# Reshaping a minibinder against a hydrogenase maturation protease

The target is a hydrogenase maturation protease from a Deltaproteobacteria bacterium, and the binder is a 64-residue minibinder that meets it with two helices.

Target sequence: MTRPEPARIVCIGNRFVEADALGPRVFDRLSAQALPRGVAVIDGGTRGPDLLSECDGARRIVFVDALRGFGPPGEVVRLSEVDADLGPTDHGAGLPWLLRALPLAFDPAPDACVVGADGAPDDALCARVAAAALAAIRASGGAP

Starting binder sequence: MRRRSRRDEDRAMLIEALRYIDRYERRRRRSVRGGDRRDADYVEQMIRILARIVRRLLERAARA

Backbone model:
């Protein structure tokens, strides 16, 4: 029996700001259901570099965050770490910093991507983003 | 306009990592003094992670 690789879904955002509440609401949805073996969902909030401890030991990480400018509002977007150039002028240790830190911090570097959307995080959108995050965790069908 | 070079991004990243290491070192001393083993373990993990980041960035700068 193949043992599942450790995986994390890390939900980012401020629950109290509607435009930034996608991650927290997806966290609520995923934490209320059974997850595949080896998968943990993390309430990342706005923690920045503190989240590196949650990434340690993971082979696959999906960050869930509100994403503006990467697709039409309401459409789920998946970005690889290469595609996630979220701007060098972001303040503090936000998601862009974290994505750049992973290959410097860990060897082997975890396989990381971002799943998110623009628009109001209503139930339908949160359901689609949650499904996309779970799909992204499974995308490789196992290690090569 | 987002026109930062890789060197500028590395520098910003290094500065942030060093600030967090300083913050965690102070927290580690308090946790050890207070006997909070779980917090001390967490902080030690974070310092190790951040130190690896610093080392890799300095190695990159030395090769440039």
């Amino acid at each position: 029996m193949t043992r599942p690789e450790p995986a994390r879904i890390v939900c980012i955002g401020n629950r109290f700001v509607e435009a930034d509440a996608l991650g927290p609401r997806v966290f609520d949805r995923l934490s209320a259901q059974a997850l595949p073996r080896g998968v943990a969902v993390i309430d990342g909030g706005t923690r920045g570099p503190d989240l590196l401890s949650e990434c340690d030991g993971a082979r696959r990480i999906v960050f869930v965050d509100a994403l503006r400018g990467f697709g039409p509002p309401g459409e789920v977007v998946r970005l690889s770490e290469v595609d996630a150039d979220l701007g060098p002028t972001d303040h503090g240790a936000g998601l862009p910093w974290l994505l750049r830190a992973l290959p410097l911090a860990f060897d082997p570097a975890p396989d990381a991507c971002v799943v998110g959307a623009d628009g109001a995080p209503d139930d339908a959108l949160c359901a689609r983003v949650a499904a996309a995050a779970l799909a992204a965790i499974r995308a490789s069908g196992g290690a090569p | 306009m987002r026109r930062r070079s890789r060197r500028d991004e590395d520098r910003a990243m290094l500065i942030e990592a060093l600030r967090y290491i300083d913050r965690y070192e102070r927290r580690r001393r308090r946790s050890v003094r207070g006997g909070d083993r779980r917090d001390a373990d967490y902080v030690e993990q974070m310092i190790r992670i951040l130190a690896r980041i610093v080392r890799r960035l300095l190695e990159r700068a030395a090769r440039a």

The site on the target includes two helical stretches, one bearing P49, D50, L52 and S53, the other W97, R100, A101, P103, L104 and A105. Target loops add D56, H91, G92, A93, F106 and D107.

Every structure and binding outcome here is computed, with nothing measured in the laboratory. Each variant is built on and compared with the template, the best design so far, which is initially the starting binder. Substitutions always refer to the binder.

## E9L, M13S, E16Q and Y20F

Together, E9L, M13S, E16Q and Y20F are predicted to be roughly neutral. All lie in helix 1. Binder M13 rests against target W97, R100, A101 and L104, whereas the small serine only hydrogen-bonds to R100. Meanwhile, L9 settles against target R100, Q16 adds target G92, and F20 extends its contact from target P49 to G92, A93 and W97. These gains may offset the lost methionine packing. The template is unchanged.

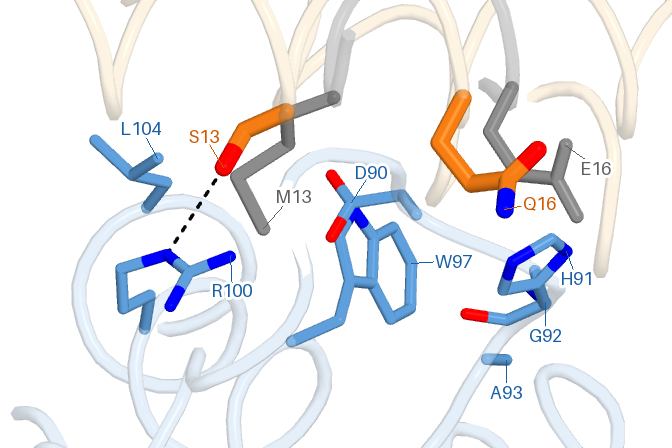
M13S and E16Q near target G92, W97, R100 and L104, with old side chains in gray, new ones in orange and target residues in blue. These views use one predicted model apiece and draw its polar contacts as dashes; some don't hold up in repeat predictions, and the text doesn't count them.

## E16D, A17V, I53V and R60L

With E16D, A17V, I53V and R60L, the modelled interaction stays about as strong. In helix 1, the shorter D16 draws back from target W97 while the larger V17 meets it, a possible trade. In helix 2, V53 preserves the packing against target L104 and A105, and position 60 only grazes that leucine with either side chain. None of these substitutions is kept.

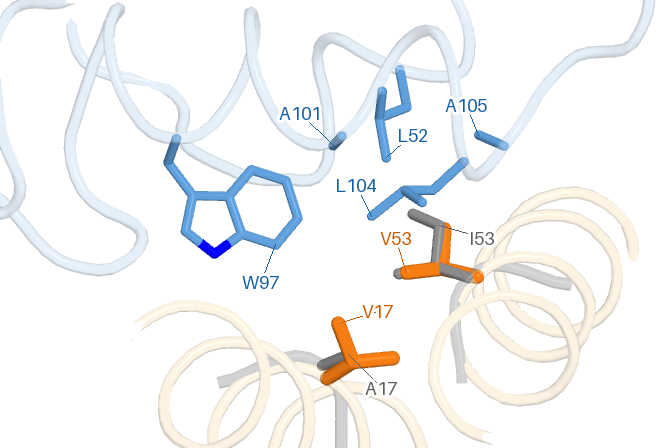
I53V and A17V with target L52, W97, A101, L104 and A105.

## Y42F and R52Q

The variant carrying Y42F and R52Q is predicted to bind better. Without its hydroxyl, the ring at position 42 in helix 2 lies against target D50 as well as S53. Binder Q52 packs against target A105, whose backbone the arginine had hydrogen-bonded.

Elsewhere, binder E16 gains a hydrogen bond to target W97, and Y20 gains one to the target A93 backbone along with packing on W97. Binder R56 loses its bond to the target L104 backbone. The helices may be seating better overall, though neither substitution can be credited alone. This variant becomes the template.

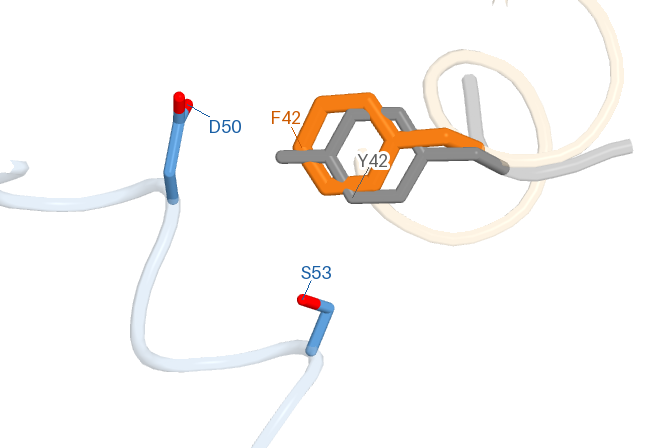
Y42F beside target D50 and S53.

## R4M, E16W, F42Q and R56V

The modelled interaction gets weaker with R4M, E16W, F42Q and R56V. Binder Q42 gives up the ring's packing against target D50 and S53. In the template, R56 hydrogen-bonds to the target P103 backbone, leans on L104 and forms a salt bridge with D107; a short, uncharged valine merely brushes L104. W16 replaces a hydrogen bond to target W97 with packing, and loop position 4 remains unengaged. Several losses could contribute, and the template stands.

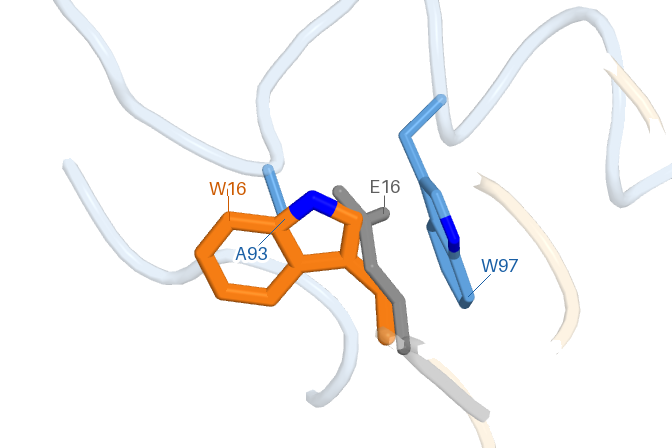
E16W next to target A93 and W97.

## M1H, E9I, E16D and Y20F

The predicted effect of M1H, E9I, E16D and Y20F is positive. I9 keeps the packing against target R100 without the glutamate's salt bridge. D16 trades a hydrogen bond to target W97 for packing on G92 and W97. F20 still covers target P49, A93 and W97 but lacks the hydroxyl that bonded to the A93 backbone. Position 1 makes no lasting contact.

The contacts do not readily explain the gain, although this largely nonpolar patch may favor packing over polar groups that must shed water. All four substitutions enter the template.

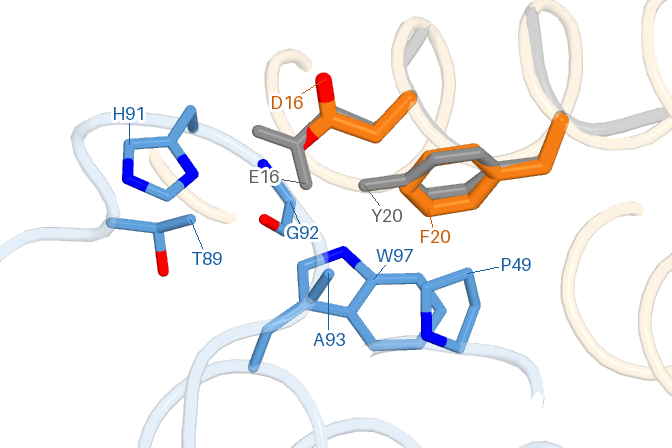
Y20F and E16D among target P49, G92, A93 and W97.

## Q45T and M46Q

Q45T and M46Q are predicted to be harmless but bring no clear gain. In helix 2, M46 packs against target D50, L52 and S53. Glutamine keeps the D50 contact, and its amide allows hydrogen bonds to target S53 and the backbone of P49 and S53, perhaps making up for lost packing. The shorter T45 loses the hydrogen bond to target D56, and binder R56 loses its salt bridge, at no evident cost. The template is retained.

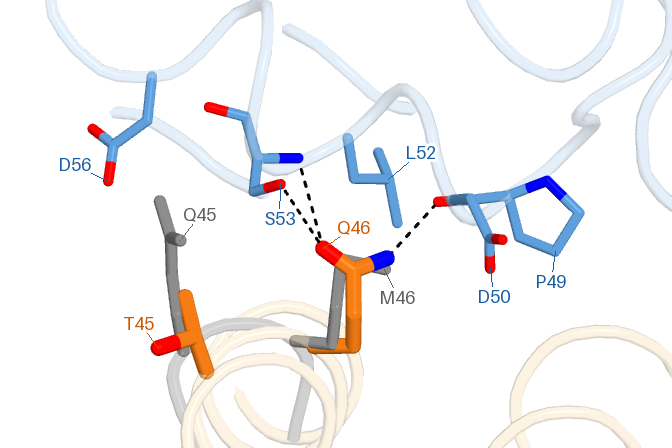
M46Q and Q45T facing target P49, D50, L52, S53 and D56.

## R4L and F20W

Predicted binding changes little with R4L and F20W. L4, in a binder loop, picks up target D85. W20 keeps the phenylalanine's partners and adds target G92, while binder R27 loses its salt bridge to target D50. There appears to be room for a larger aromatic ring at position 20, but extra contact need not mean a better design. Neither substitution is carried forward.

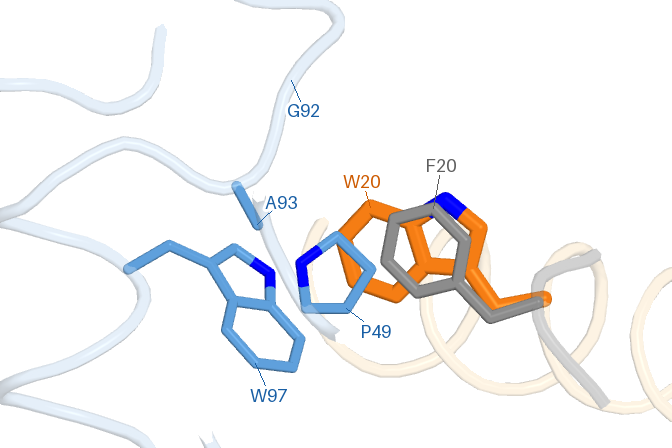
F20W against target P49, G92, A93 and W97.

## M46Q, Q52N, R55K and L58R

The combination of M46Q, Q52N, R55K and L58R is predicted to be about neutral. Q46 again exchanges some packing for hydrogen bonds around target P49 and S53. N52 stays against target A105 and adds a bond to its backbone, while the salt bridge from binder R56 to target D107 disappears. Positions 55 and 58 have no stable partner before or after. The template remains the same.

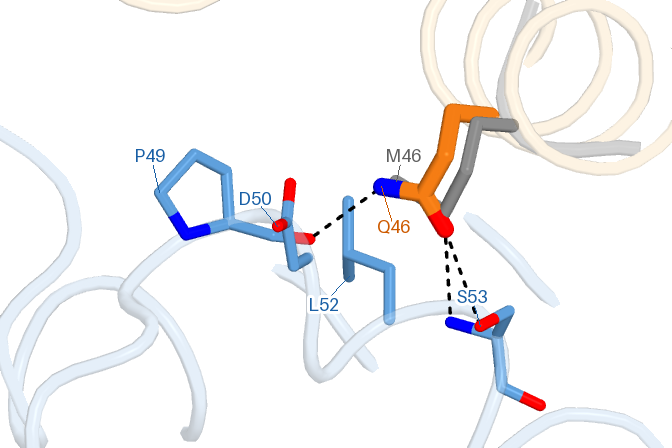
M46Q beside target P49, D50, L52 and S53.

## M13Q, F20E, L50Q and L57M

M13Q, F20E, L50Q and L57M are predicted to be strongly deleterious. No reliable bound arrangement emerges, so only the old contacts offer clues. Binder M13 and F20 both cover target W97, L50 lightly touches target L52 and W97, and L57 meets target L104. Placing two amides and a charge around the target tryptophan plausibly undoes a hydrophobic cluster. The variant is dropped.

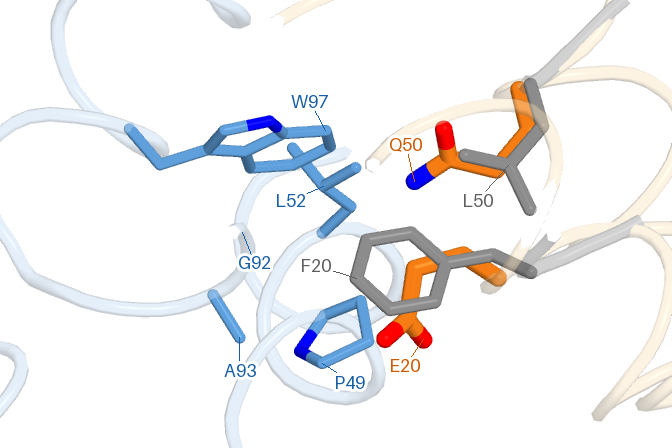
F20E and L50Q laid onto the template's pose, near target P49, L52, A93 and W97.

## R4Q, F20M, Q45R and I53R

With R4Q, F20M, Q45R and I53R, the design is predicted to bind far worse, and it cannot be placed on the target with confidence. I53R puts a long, charged side chain where isoleucine met nonpolar target L104 and A105. F20M removes the ring beside target W97, and Q45R replaces the hydrogen-bond partner of target D56. Any of these could matter more than the change at unengaged position 4. The template is kept.

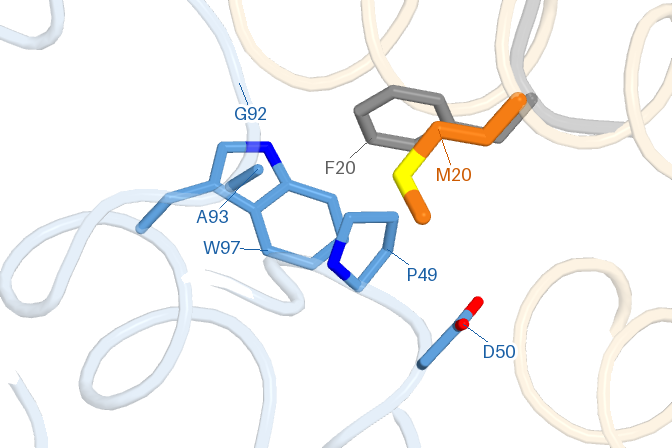
F20M laid onto the template's pose, with target P49, D50, G92, A93 and W97.

## M13P, D16N, F20H and M46H

The predicted effect of M13P, D16N, F20H and M46H is strongly negative, leaving no trustworthy model of the complex. Proline lacks the backbone NH needed within a helix, so it may distort helix 1 besides removing the methionine's packing. The histidines bring polar rings to positions that covered target W97 and L52, and N16 removes a charge near target G92. Their effects cannot be separated, and none is kept.

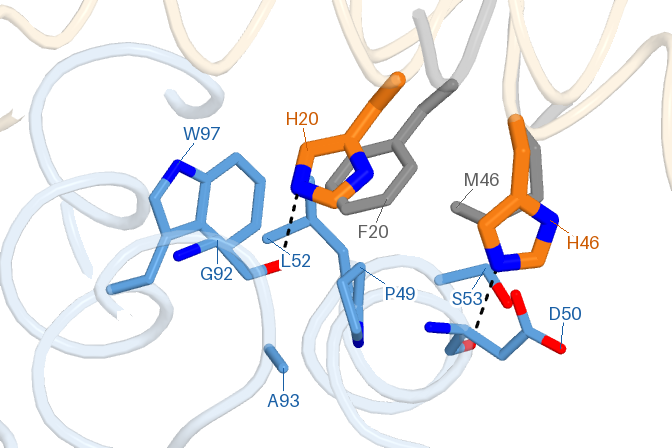
F20H and M46H with target P49, D50, L52, S53 and W97.

## Q45N, I49Y, I53V and L57V

The modelled interaction gets much weaker with Q45N, I49Y, I53V and L57V. The binder shifts, and all four helix 2 positions lose their hold on the target. Binder I49 had fitted against target L52, D56 and F106, where tyrosine may be too bulky. Shortening both I53 and L57 may also loosen the cover over target L104, although I53V appeared earlier in a neutral combination. The template does not change.

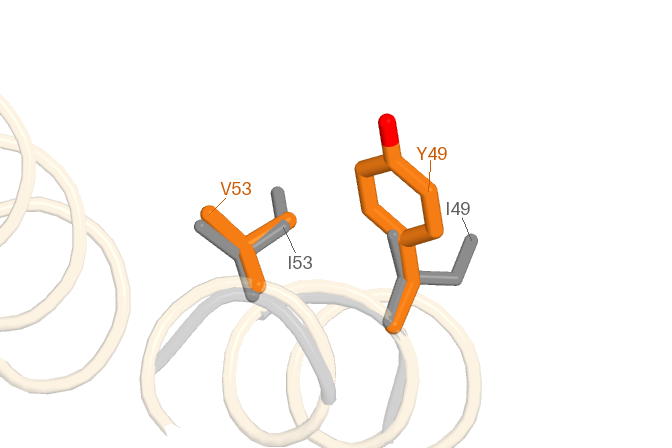
I49Y and I53V with the old binder laid onto the new pose, and no target residue near enough to draw.

## F42N and R60V

F42N and R60V are predicted to be harmful. Asparagine loses the ring's contacts with target D50 and S53, while valine gives up only a glancing touch on target L104. Binder R56 also loses its bond to the target P103 backbone. As with F42Q, an amide at position 42 accompanies a worse prediction, suggesting that the ring matters, though neither variant isolates it. The template keeps F42 and R60.

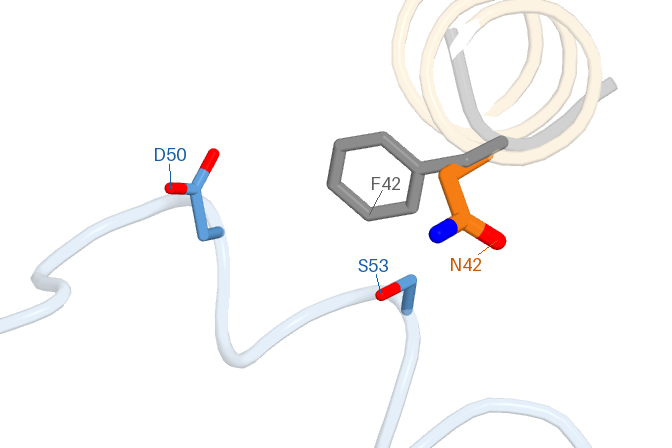
F42N beside target D50 and S53.

## M13F, M46Q, I49T and I53D

A variant with M13F, M46Q, I49T and I53D is predicted to bind much worse, and its placement is uncertain. Aspartate brings a charge to nonpolar target L104 and A105, threonine offers less hydrophobic surface to target L52 and F106, and a rigid phenylalanine may crowd target W97. These are likelier causes than M46Q, which earlier variants tolerate. The template stands.

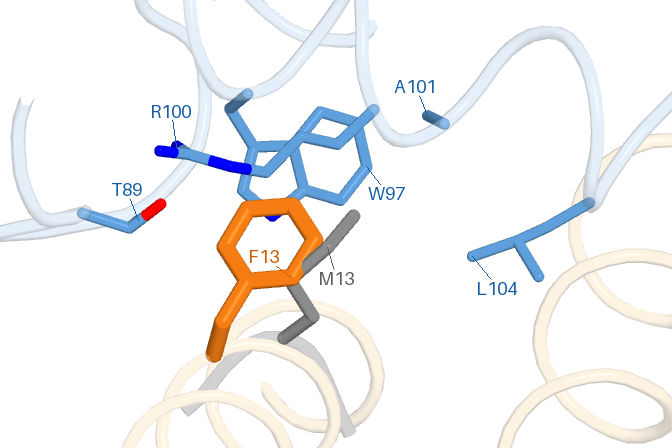
M13F laid onto the template's pose, near target W97, R100, A101 and L104.

## S31A and A51S

S31A and A51S are predicted to be essentially neutral. Position 31 in helix 1 and position 51 in helix 2 make no sustained contact with the target in either form. Exchanging such small side chains probably leaves the binding face undisturbed, and the template stays as it is.

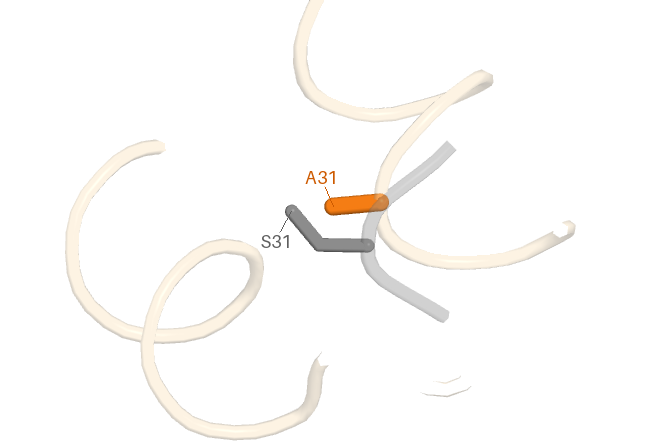
S31A, with no target residue near enough to draw.

## M46Q and R55K

With M46Q and R55K, the modelled interaction holds about level. Position 55 stays clear of the target, so this mainly tests Q46. It again hydrogen-bonds to target P49 and S53, while binder L50 and I53 pick up target L52, perhaps standing in for the methionine. Neither substitution is adopted.

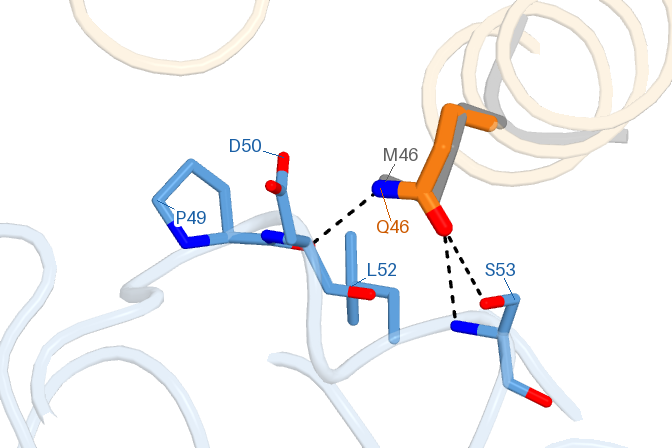
M46Q with target P49, D50, L52 and S53.

## R2V, R4Y, M46K and I49Q

R2V, R4Y, M46K and I49Q are predicted to be very harmful. K46 hydrogen-bonds to target S53 but loses the methionine's packing. Q49 keeps target L52 and reaches A105, yet gives up D56 and F106. Two polar side chains here may weaken the hydrophobic center of the helix 2 face. In the binder loop, V2 is unengaged and Y4 meets target G87 and P88, evidently too little to compensate. The variant is discarded.

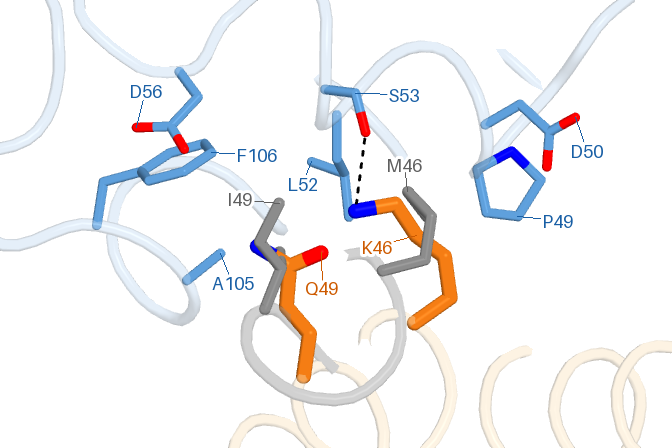
I49Q and M46K among target L52, S53, D56, A105 and F106.

## M46Q and L58K

The predicted effect of M46Q and L58K is negligible. Q46 repeats its hydrogen bonds, binder L50 and I53 again cover target L52, and binder R56 loses its salt bridge to target D107. Position 58 has no lasting target partner, which probably explains its tolerance of a charge. The template is unchanged.

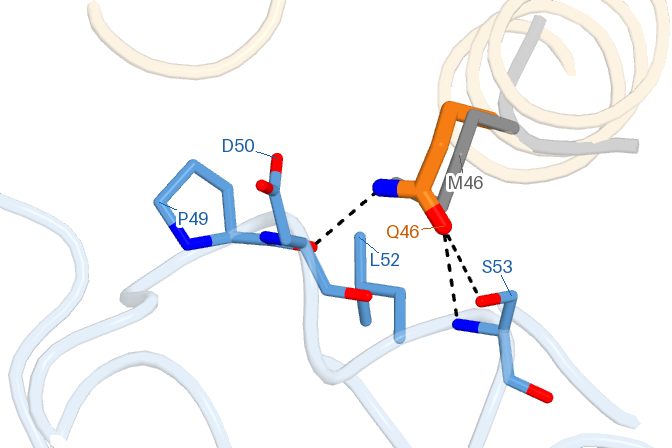
M46Q facing target P49, D50, L52 and S53.

## The final design and what the target wants

The best design carries M1H, E9I, E16D, Y20F, Y42F and R52Q. It is predicted to bind better than the start, with a confidently modelled interface.

Final binder sequence: HRRRSRRDIDRAMLIDALRFIDRYERRRRRSVRGGDRRDADFVEQMIRILAQIVRRLLERAARA

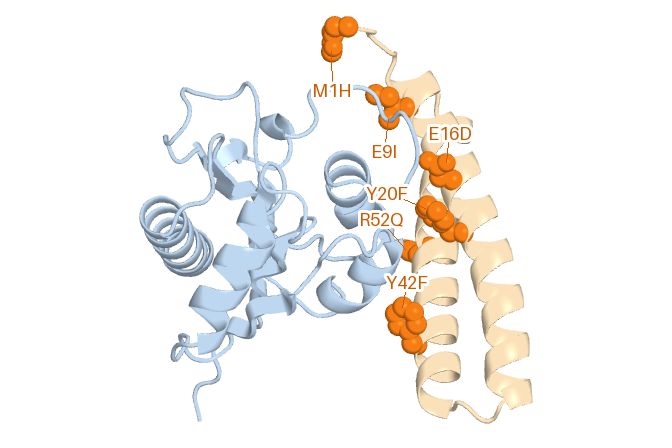
The final complex, with the target in pale blue, the binder in pale orange and side chains that differ from the start as orange spheres.

The predictions favor a hydrophobic face with polar edges, though combined substitutions leave individual roles inferred. On binder helix 1, they favor M13 and an aromatic position 20, phenylalanine or tryptophan, around target W97, supported by I9 and D16. On helix 2, they favor F42 against target D50 and S53, methionine or glutamine at 46, and aliphatic I49, I53 and L57 across target L52, L104, A105 and F106. At the edges, binder Y24 and R27 engage target D50, binder Q45 meets target D56, and binder R56 reaches target P103 and D107.

The predictions disfavor amides at binder position 42, proline at 13, charges at 20 or 53, and bulky or polar replacements at 49. Binder positions 31, 51, 55 and 58 tolerate the changes tried, without predicted gain.